Designing a minibinder against a Nitrospirillum GNAT acetyltransferase

The target was a GNAT superfamily N-acetyltransferase from Nitrospirillum. The site was a largely helical surface with an adjoining loop, where small side chains and prolines lay among charged residues.

Target sequence: MIRDAIPDDFPKLSAMADRFIKAARWGIDPDPETITRTLTYLSASPDGALRVLVSDSGLPVGMAGGVLFPCIFNASHRIGQEAFVWVDPSYRGQGVALFRDLERELITKGAQTVIMANTMEIRPEAVGMLFRRMGYRPAETHYIKST

The starting design was a three-helix minibinder of 77 residues: EPSLRFLRRMLREGDDSVFFRQLSKFRGMRKAIRRAAKKGKLSPSQAKILWEIINELAREAFRVYEEVKAERRRRKR

Computed backbone of the complex, before any changes:
């Protein structure tokens, strides 16, 4: 049901990344080469994670990406941060499992703090309720400005 | 290299298995890239990008491994 990404997935994962950034409405044009580089790094690096939600027919229908890095205030403290979670609308009932799987993967790779973010344009109230049920608390708000 | 900090930490703690598991993963990914490209499931540009990044990560992993092994030899004297 949820597994690591493989190269065969990349055309569909690239399409999901395009849908994600458009749904986020940040005003950033997706770049296919950049998307491929990012997905590859997340998939291959021990400091990255790329998990795929697979339908009963074996097709990718969701993805979760995360990065691991040292805290800027304590380099011995390892942070695991969710970079994105996307689930195709027909499969949104499986989004909880994908968030939990990403959290577990980040912890397995040594995260001592896990940071999740919900995007204001992508069901922020429902996702925020899920995070609270998973034991997260609100920590900060990010503001975006185009220049 | 900052992008391999977890590998470096585990090696410094004496867990070399993390490095060898990572090499096995890189080998498996290279094989899967070739297979997907042959079957037309990856464009030539996607396959090239995947291949280049996997090889770069493998080179960095070897460099980190050698650095830590040298550190460990110096500490044992």
């Amino acid at each position: 049901m949820i597994r690591d990404a493989i190269p065969d997935d990349f055309p569909k994962l690239s399409a999901m990344a395009d849908r994600f950034i458009k749904a986020a409405r940040w005003g950033i044009d997706p770049d296919p080469e950049t998307i491929t580089r990012t997905l590859t790094y997340l998939s291959a690096s021990p400091d990255g994670a790329l998990r795929v939600l697979v339908s009963d027919s074996g097709l990718p229908v969701g993805m979760a990406g995360g990065v691991l890095f040292p805290c800027i205030f304590n380099a011995s403290h390892r942070i695991g941060q969710e970079a994105f979670v996307w689930v195709d609308p027909s499969y949104r009932g499986q989004g909880v499992a994908l968030f939990r799987d990403l959290e577990r993967e980040l912890i397995t790779k040594g995260a001592q703090t896990v940071i999740m973010a919900n995007t204001m344009e992508i069901r922020p109230e429902a996702v925020g309720m899920l995070f609270r049920r998973m034991g997260y608390r609100p920590a900060e708000t990010h503001y975006i400005k185009s220049t | 290299e900052p992008s391999l900090r977890f590998l470096r930490r585990m090696l410094r703690e004496g867990d070399d298995s993390v490095f060898f598991r990572q090499l096995s993963k890189f080998r498996g990914m290279r094989k899967a890239i070739r297979r997907a490209a042959k079957k037309g499931k990856l464009s030539p540009s996607q396959a090239k990008i995947l291949w280049e990044i996997i090889n770069e990560l493998a080179r960095e992993a070897f460099r980190v491994y050698e650095e830590v092994k040298a550190e460990r030899r110096r500490r044992k004297r």

All structures and binding outcomes described here were computed, and none was measured.

At the start, the binder's first helix lay by target Pro46 and Asp47. Its second ran from target Ala44 to Pro7 and Asp8, and its third followed the target helix bearing Glu33, Thr36, Arg37 and Thr40. Each mutant was made from the running best, initially this design, and compared with it. Edits always refer to binder residues.

According to the structural model, Ala36→Leu/Leu50→Ala/Ile53→Val increased binding. On the second helix, Leu36 put a larger hydrophobic group against target Pro7 and Asp8. On the third, Ala50 kept target Thr40 but gave up Pro7 and Phe10, while Val53 added target Tyr41 to its contacts with Arg37 and Thr40. Binder Met29 also reached target Pro7, and binder Ser45 gained a hydrogen bond to target Glu33. Redistributing bulk may have seated the helices better, though no edit could be credited alone. This mutant became the running best.

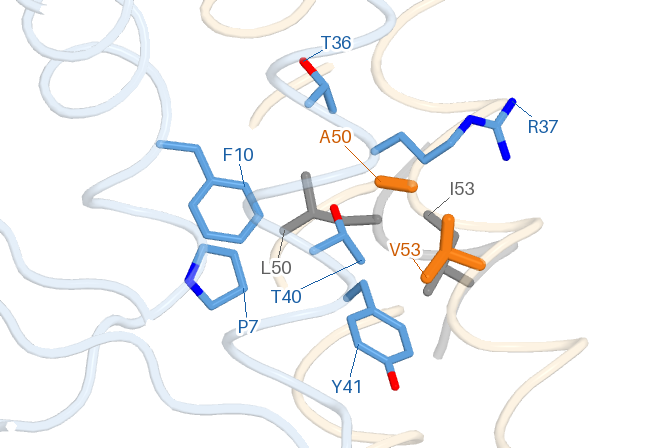
Ile53→Val and Leu50→Ala are shown near target Pro7, Phe10, Arg37, Thr40 and Tyr41, with old side chains gray, new ones orange and target residues blue. These views use one predicted model apiece and draw its polar contacts as dashes; the discussion ignores those that don't recur across predictions.

The model output for Phe6→Tyr was essentially unaltered binding. The first-helix phenylalanine had rested on target Pro46 and Lys109, whereas tyrosine found no lasting partner. Target Asp47 lost its hydrogen bonds to the backbone of binder Leu4 and Arg5 but bonded to binder Ser3, perhaps in compensation. Phe6 was kept.

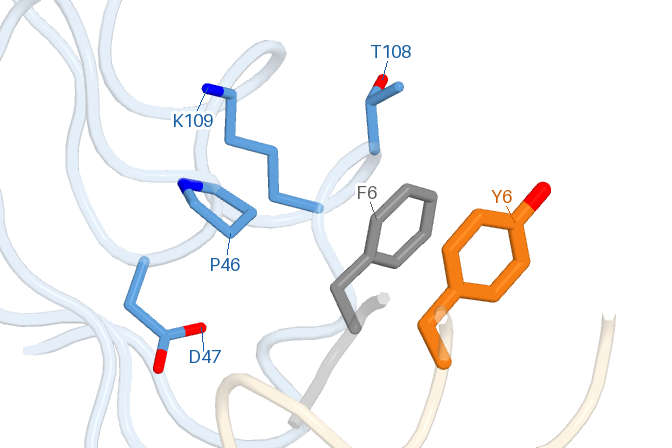
Phe6→Tyr is shown with target Pro46, Asp47 and Lys109.

Carrying Ala32→Met, the binder was predicted to be about as strong as the running best. The longer side chain on the second helix kept target Pro7 and also reached Ile6. There seemed to be room for it, but the added contact brought no evident benefit, and Ala32 stayed.

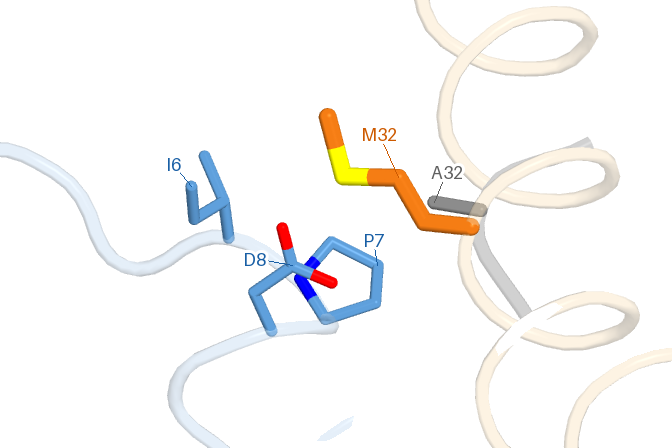
Ala32→Met is shown with target Ile6, Pro7 and Asp8.

Phe26→Val/Met29→Arg/Ala50→Glu seemed to hurt predicted binding severely. Previously, binder Phe26 had touched target Ala44, binder Met29 had covered target Pro7, Ser43 and Ala44, and binder Ala50 had faced target Thr40. The mutant could not be placed reliably, so its contacts were unknown. Shrinking an aromatic residue while putting charges into this closely packed patch plausibly disrupted it, and the edits were dropped.

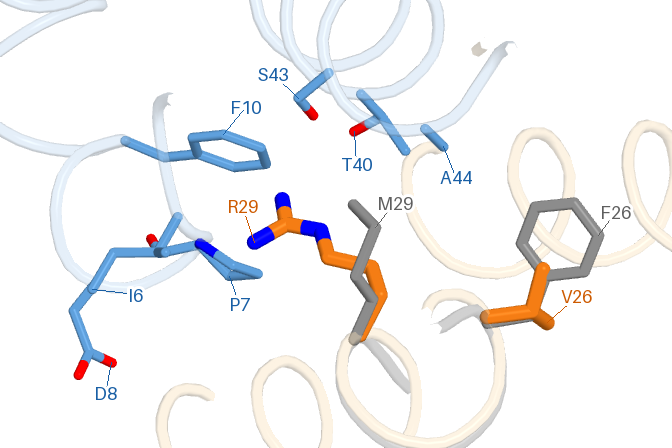
Met29→Arg and Phe26→Val are laid onto the earlier design's pose, near target Pro7, Thr40, Ser43 and Ala44.

Modeled next was Leu4→Arg, which appeared to leave binding unaffected. Leucine had touched target Pro46 and bonded through its backbone to Asp47, while arginine made no stable contact. Binder Gln22 also lost its contacts, but binder Pro2 and Ser3 settled against target Asp47 and Pro46, respectively. The tip of the first helix apparently had several comparable ways to meet this loop. Leu4 was retained.

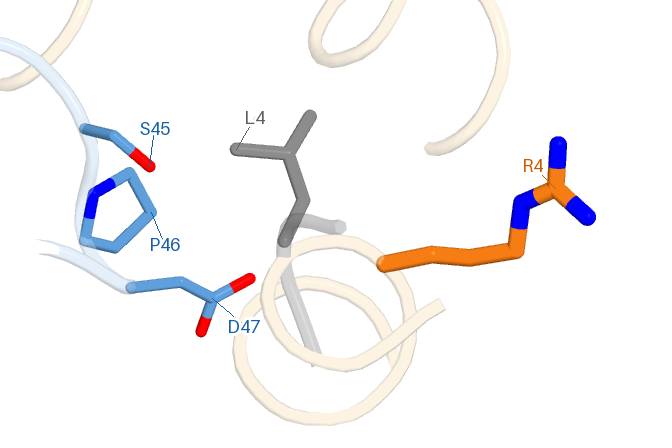
Leu4→Arg is shown with target Ser45, Pro46 and Asp47.

For Met29→Leu, the direction of predicted binding was downward. Leucine, on the second helix, still met target Pro7 and Ala44 but no longer Ser43. Both side chains are hydrophobic, so the difference probably lay in shape, with the longer, unbranched methionine spanning the patch better. Met29 stayed.

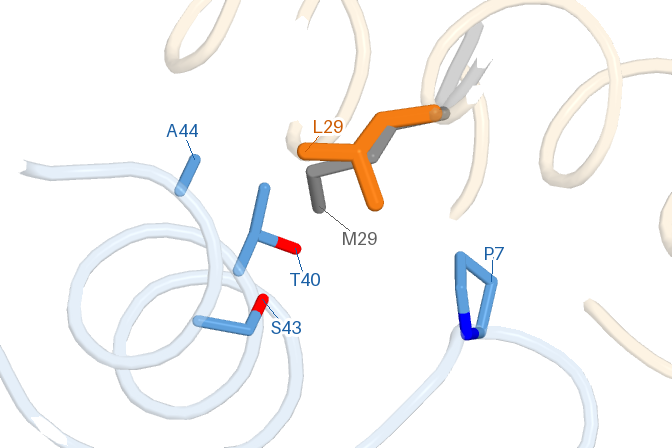
Met29→Leu is shown with target Pro7, Thr40, Ser43 and Ala44.

According to the model, Pro2→Thr increased binding. Proline had lain against target Pro70, and threonine lay against target Arg78 instead. Binder Ser3 took over the loop from Leu4 and Arg5, touching target Pro46 and hydrogen bonding to Asp47 through backbone and side chain. Removing proline's ring may have freed the backbone to adopt this arrangement. Thr2 was carried forward in the new running best.

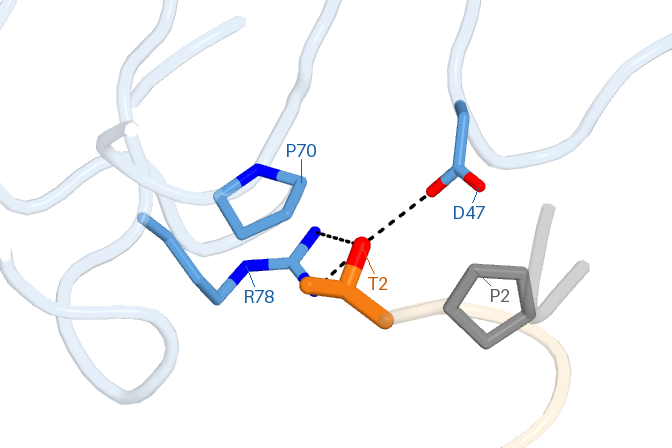
Pro2→Thr is shown with target Asp47, Pro70 and Arg78, with the old binder laid onto the new pose.

The model output for Thr2→Ser/Ala32→Gly/Gln46→Ala was greatly impaired binding. Ser2 left target Arg78 and only grazed Asp47, and Gly32 scarcely reached target Pro7. On the third helix, Ala46 still touched target Thr36 but lacked glutamine's hydrogen bond to it. Binder Met29 also came away from target Ser43 and Ala44. Every edit removed side-chain atoms, and glycine tends to destabilize helices, so several losses may have added up. None of the edits was kept.

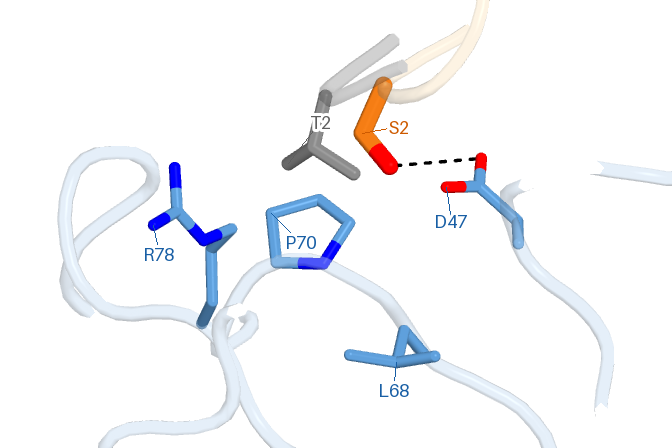
Thr2→Ser is shown with target Asp47, Pro70 and Arg78.

Carrying Met29→Gln, the binder was expected to be far weaker than the running best. Like leucine, glutamine kept target Pro7 and Ala44 and lost Ser43, so the contacts alone did not explain the larger drop. A likely reason was the cost of pulling a polar amide out of water and setting it against nonpolar side chains. The edit was discarded.

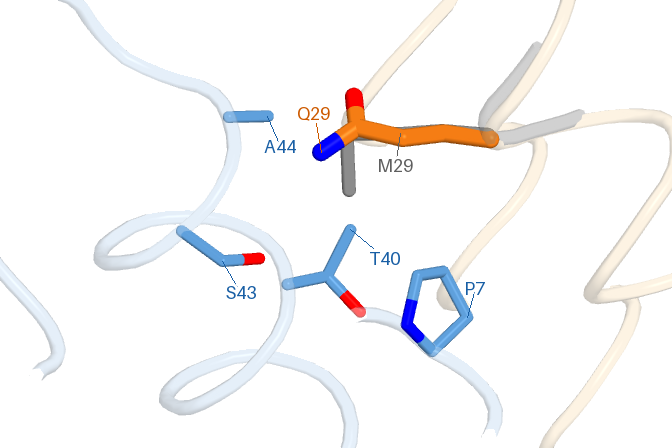
Met29→Gln is shown with target Pro7, Thr40, Ser43 and Ala44.

Thr2→Tyr/Ile49→Lys/Leu57→Thr seemed to hurt computed binding badly. Tyr2 moved from target Arg78 to Pro70, and binder Ser3 lost part of its hold on the loop. On the third helix, Ile49 had packed against target Glu33 and Arg37, which lysine only brushed. Leu57 had covered target Tyr41, Ala44 and Ser45, whereas threonine made only glancing contact around Ala44. Lost hydrophobic packing was a plausible cause, though inseparable from the change at position 2. The running best stood.

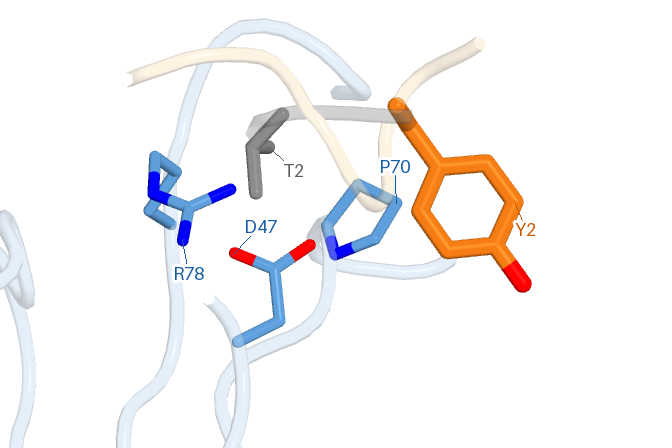
Thr2→Tyr is shown with target Asp47, Pro70 and Arg78.

When Met29→Ile was modeled, it appeared to impair binding. Again target Pro7 and Ala44 remained in contact and Ser43 did not. Isoleucine, like leucine, cost less than glutamine, suggesting that this position rewarded both nonpolar character and methionine's flexible reach. Met29 was kept.

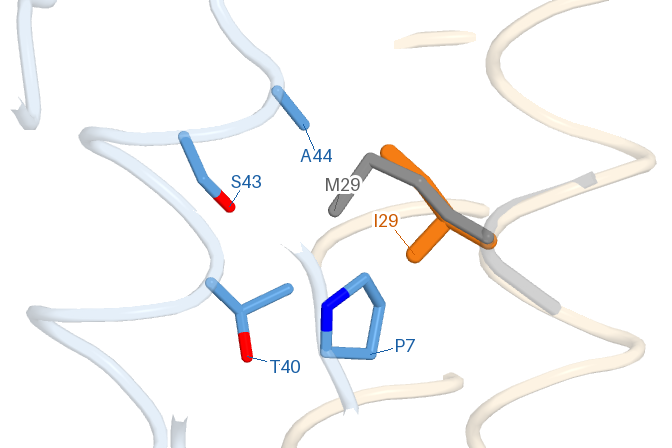
Met29→Ile is shown with target Pro7, Thr40, Ser43 and Ala44.

With Ile33→Thr/Gln46→Arg/Ile49→Met, predicted binding moved downward. The smaller, more polar Thr33 on the second helix nearly lost isoleucine's contact with target Pro7. Arg46 lay against target Pro32 and Thr36 without the former hydrogen bond, while Met49 preserved the contacts with target Glu33 and Arg37. The changes at 33 and 46 looked the likelier causes, but neither was tested alone. The mutant was set aside.

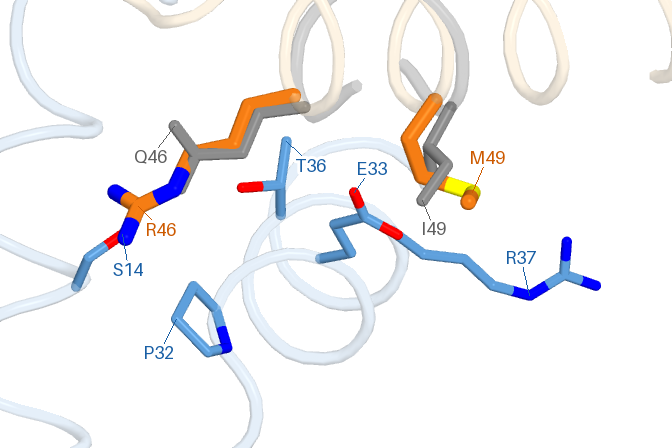
Gln46→Arg and Ile49→Met are shown with target Pro32, Glu33, Thr36 and Arg37.

According to the structural model, Leu36→Tyr decreased binding sharply. Leucine had touched target Pro7 and Asp8, but tyrosine kept only Asp8, and the binder shifted on the target. Away on the first helix, binder Leu4 and Arg5 replaced Ser3 at the target loop. The ring was probably too bulky to sit where leucine had, with effects across the interface. Leu36 stayed.

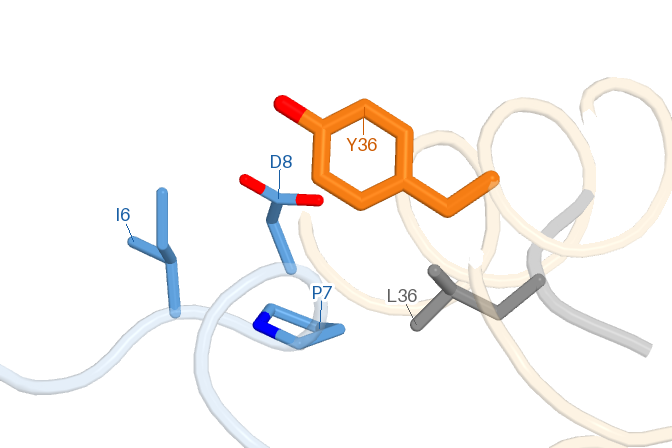
Leu36→Tyr is shown with target Ile6, Pro7 and Asp8.

The model output for Gln22→Phe/Lys25→Tyr/Ala32→Tyr was severely impaired binding. Along the second helix, Gln22 had touched target Pro46, Lys25 had hydrogen bonded to the backbone of target Ser43, and Ala32 had met target Pro7. No trustworthy placement emerged for the mutant, so crowding by the new aromatic rings could only be a guess. The edits were rejected.

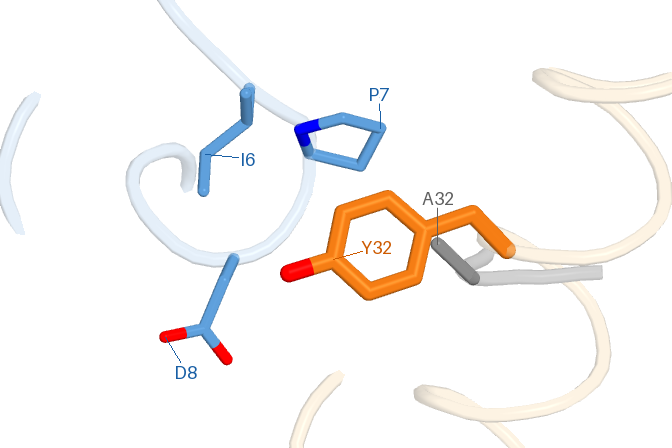
Ala32→Tyr is shown with target Ile6, Pro7 and Asp8.

Carrying Leu36→Asn/Ser45→His/Gln46→Tyr, the binder was predicted to be much weaker than the running best. Asn36 gained a hydrogen bond to target Asp8 but lost Pro7. His45 preserved serine's bond to target Glu33, while Tyr46 abandoned target Thr36 for Pro32 and Glu33. Surface hydrogen bonds compete with water, so the new one may have been poor payment for what was lost at target Pro7 and Thr36. The running best was unchanged.

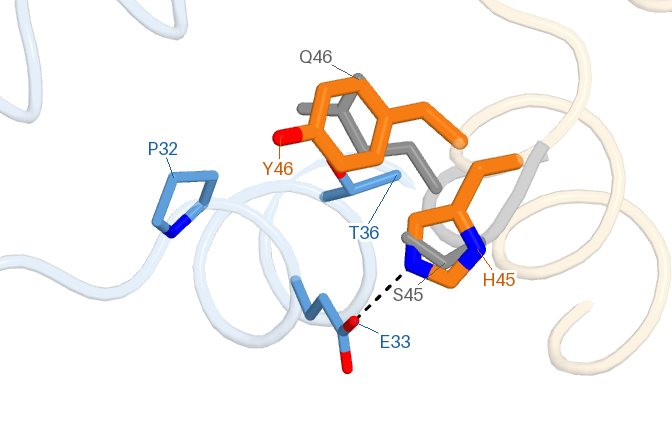
Gln46→Tyr and Ser45→His are shown with target Pro32, Glu33 and Thr36.

For Ala50→Ser, predicted binding moved in no clear direction. Serine kept alanine's contact with target Thr40 and added a hydrogen bond to it, while binder Ser45 lost its packing against target Glu33. The bond perhaps only repaid the cost of removing water from the hydroxyl. Ala50 was retained.

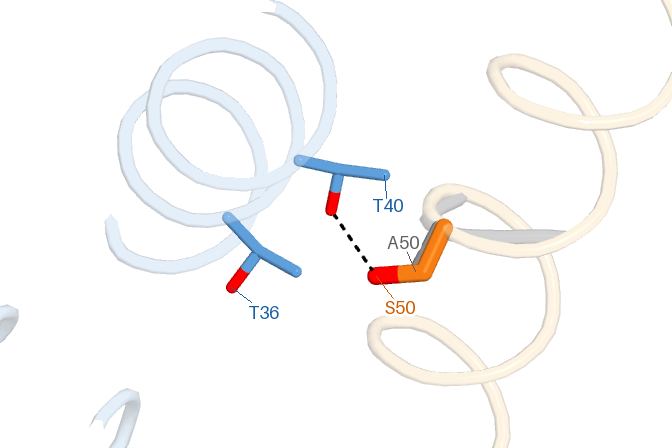
Ala50→Ser is shown with target Thr36 and Thr40.

The best design overall carried Pro2→Thr/Ala36→Leu/Leu50→Ala/Ile53→Val. It was predicted to bind far better than the start, and its interface was modeled with confidence.

Final sequence: ETSLRFLRRMLREGDDSVFFRQLSKFRGMRKAIRRLAKKGKLSPSQAKIAWEVINELAREAFRVYEEVKAERRRRKR

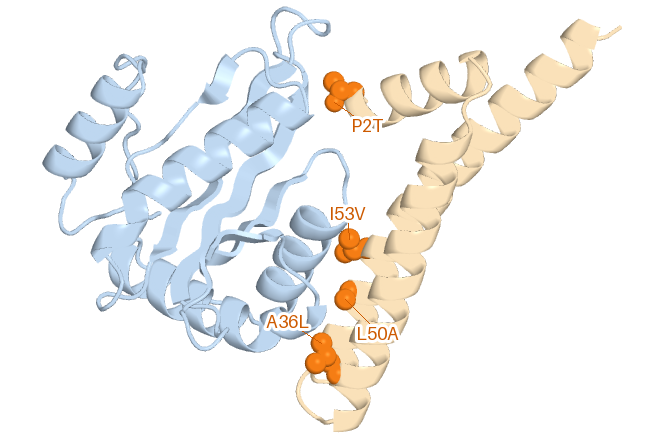
The whole final complex is shown with the target pale blue, the binder pale orange and the side chains that differ from the start as orange spheres.

The predictions favored well-fitted nonpolar cover from target Pro7 to Ala44, supplied by binder Phe26, Met29, Ile33 and Leu36. The clearest evidence was for methionine at 29 over leucine, isoleucine and especially glutamine, and for leucine over tyrosine at 36. Binder position 32 accepted alanine or methionine. Flanking this patch, binder Lys25 bonded to the backbone of target Ser43, and binder Arg35, never edited, formed a salt bridge with target Asp8.

On the binder's third helix, the favored pattern was small residues facing target Thr40 (alanine or serine at 50, valine at 53), hydrophobic Ile49 and Leu57 on either side, and hydrogen bonds from Ser45 and Gln46 to target Glu33 and Thr36. Most of that evidence came from combined edits. On the first helix, the predictions preferred threonine to proline at 2, with binder Ser3 holding target Asp47, and tolerated the changes tried at 4 and 6. They disfavored mutants that put charges or amides into the nonpolar patch, added aromatic rings along the second helix, or trimmed the side chains at 32 and 33 over target Pro7.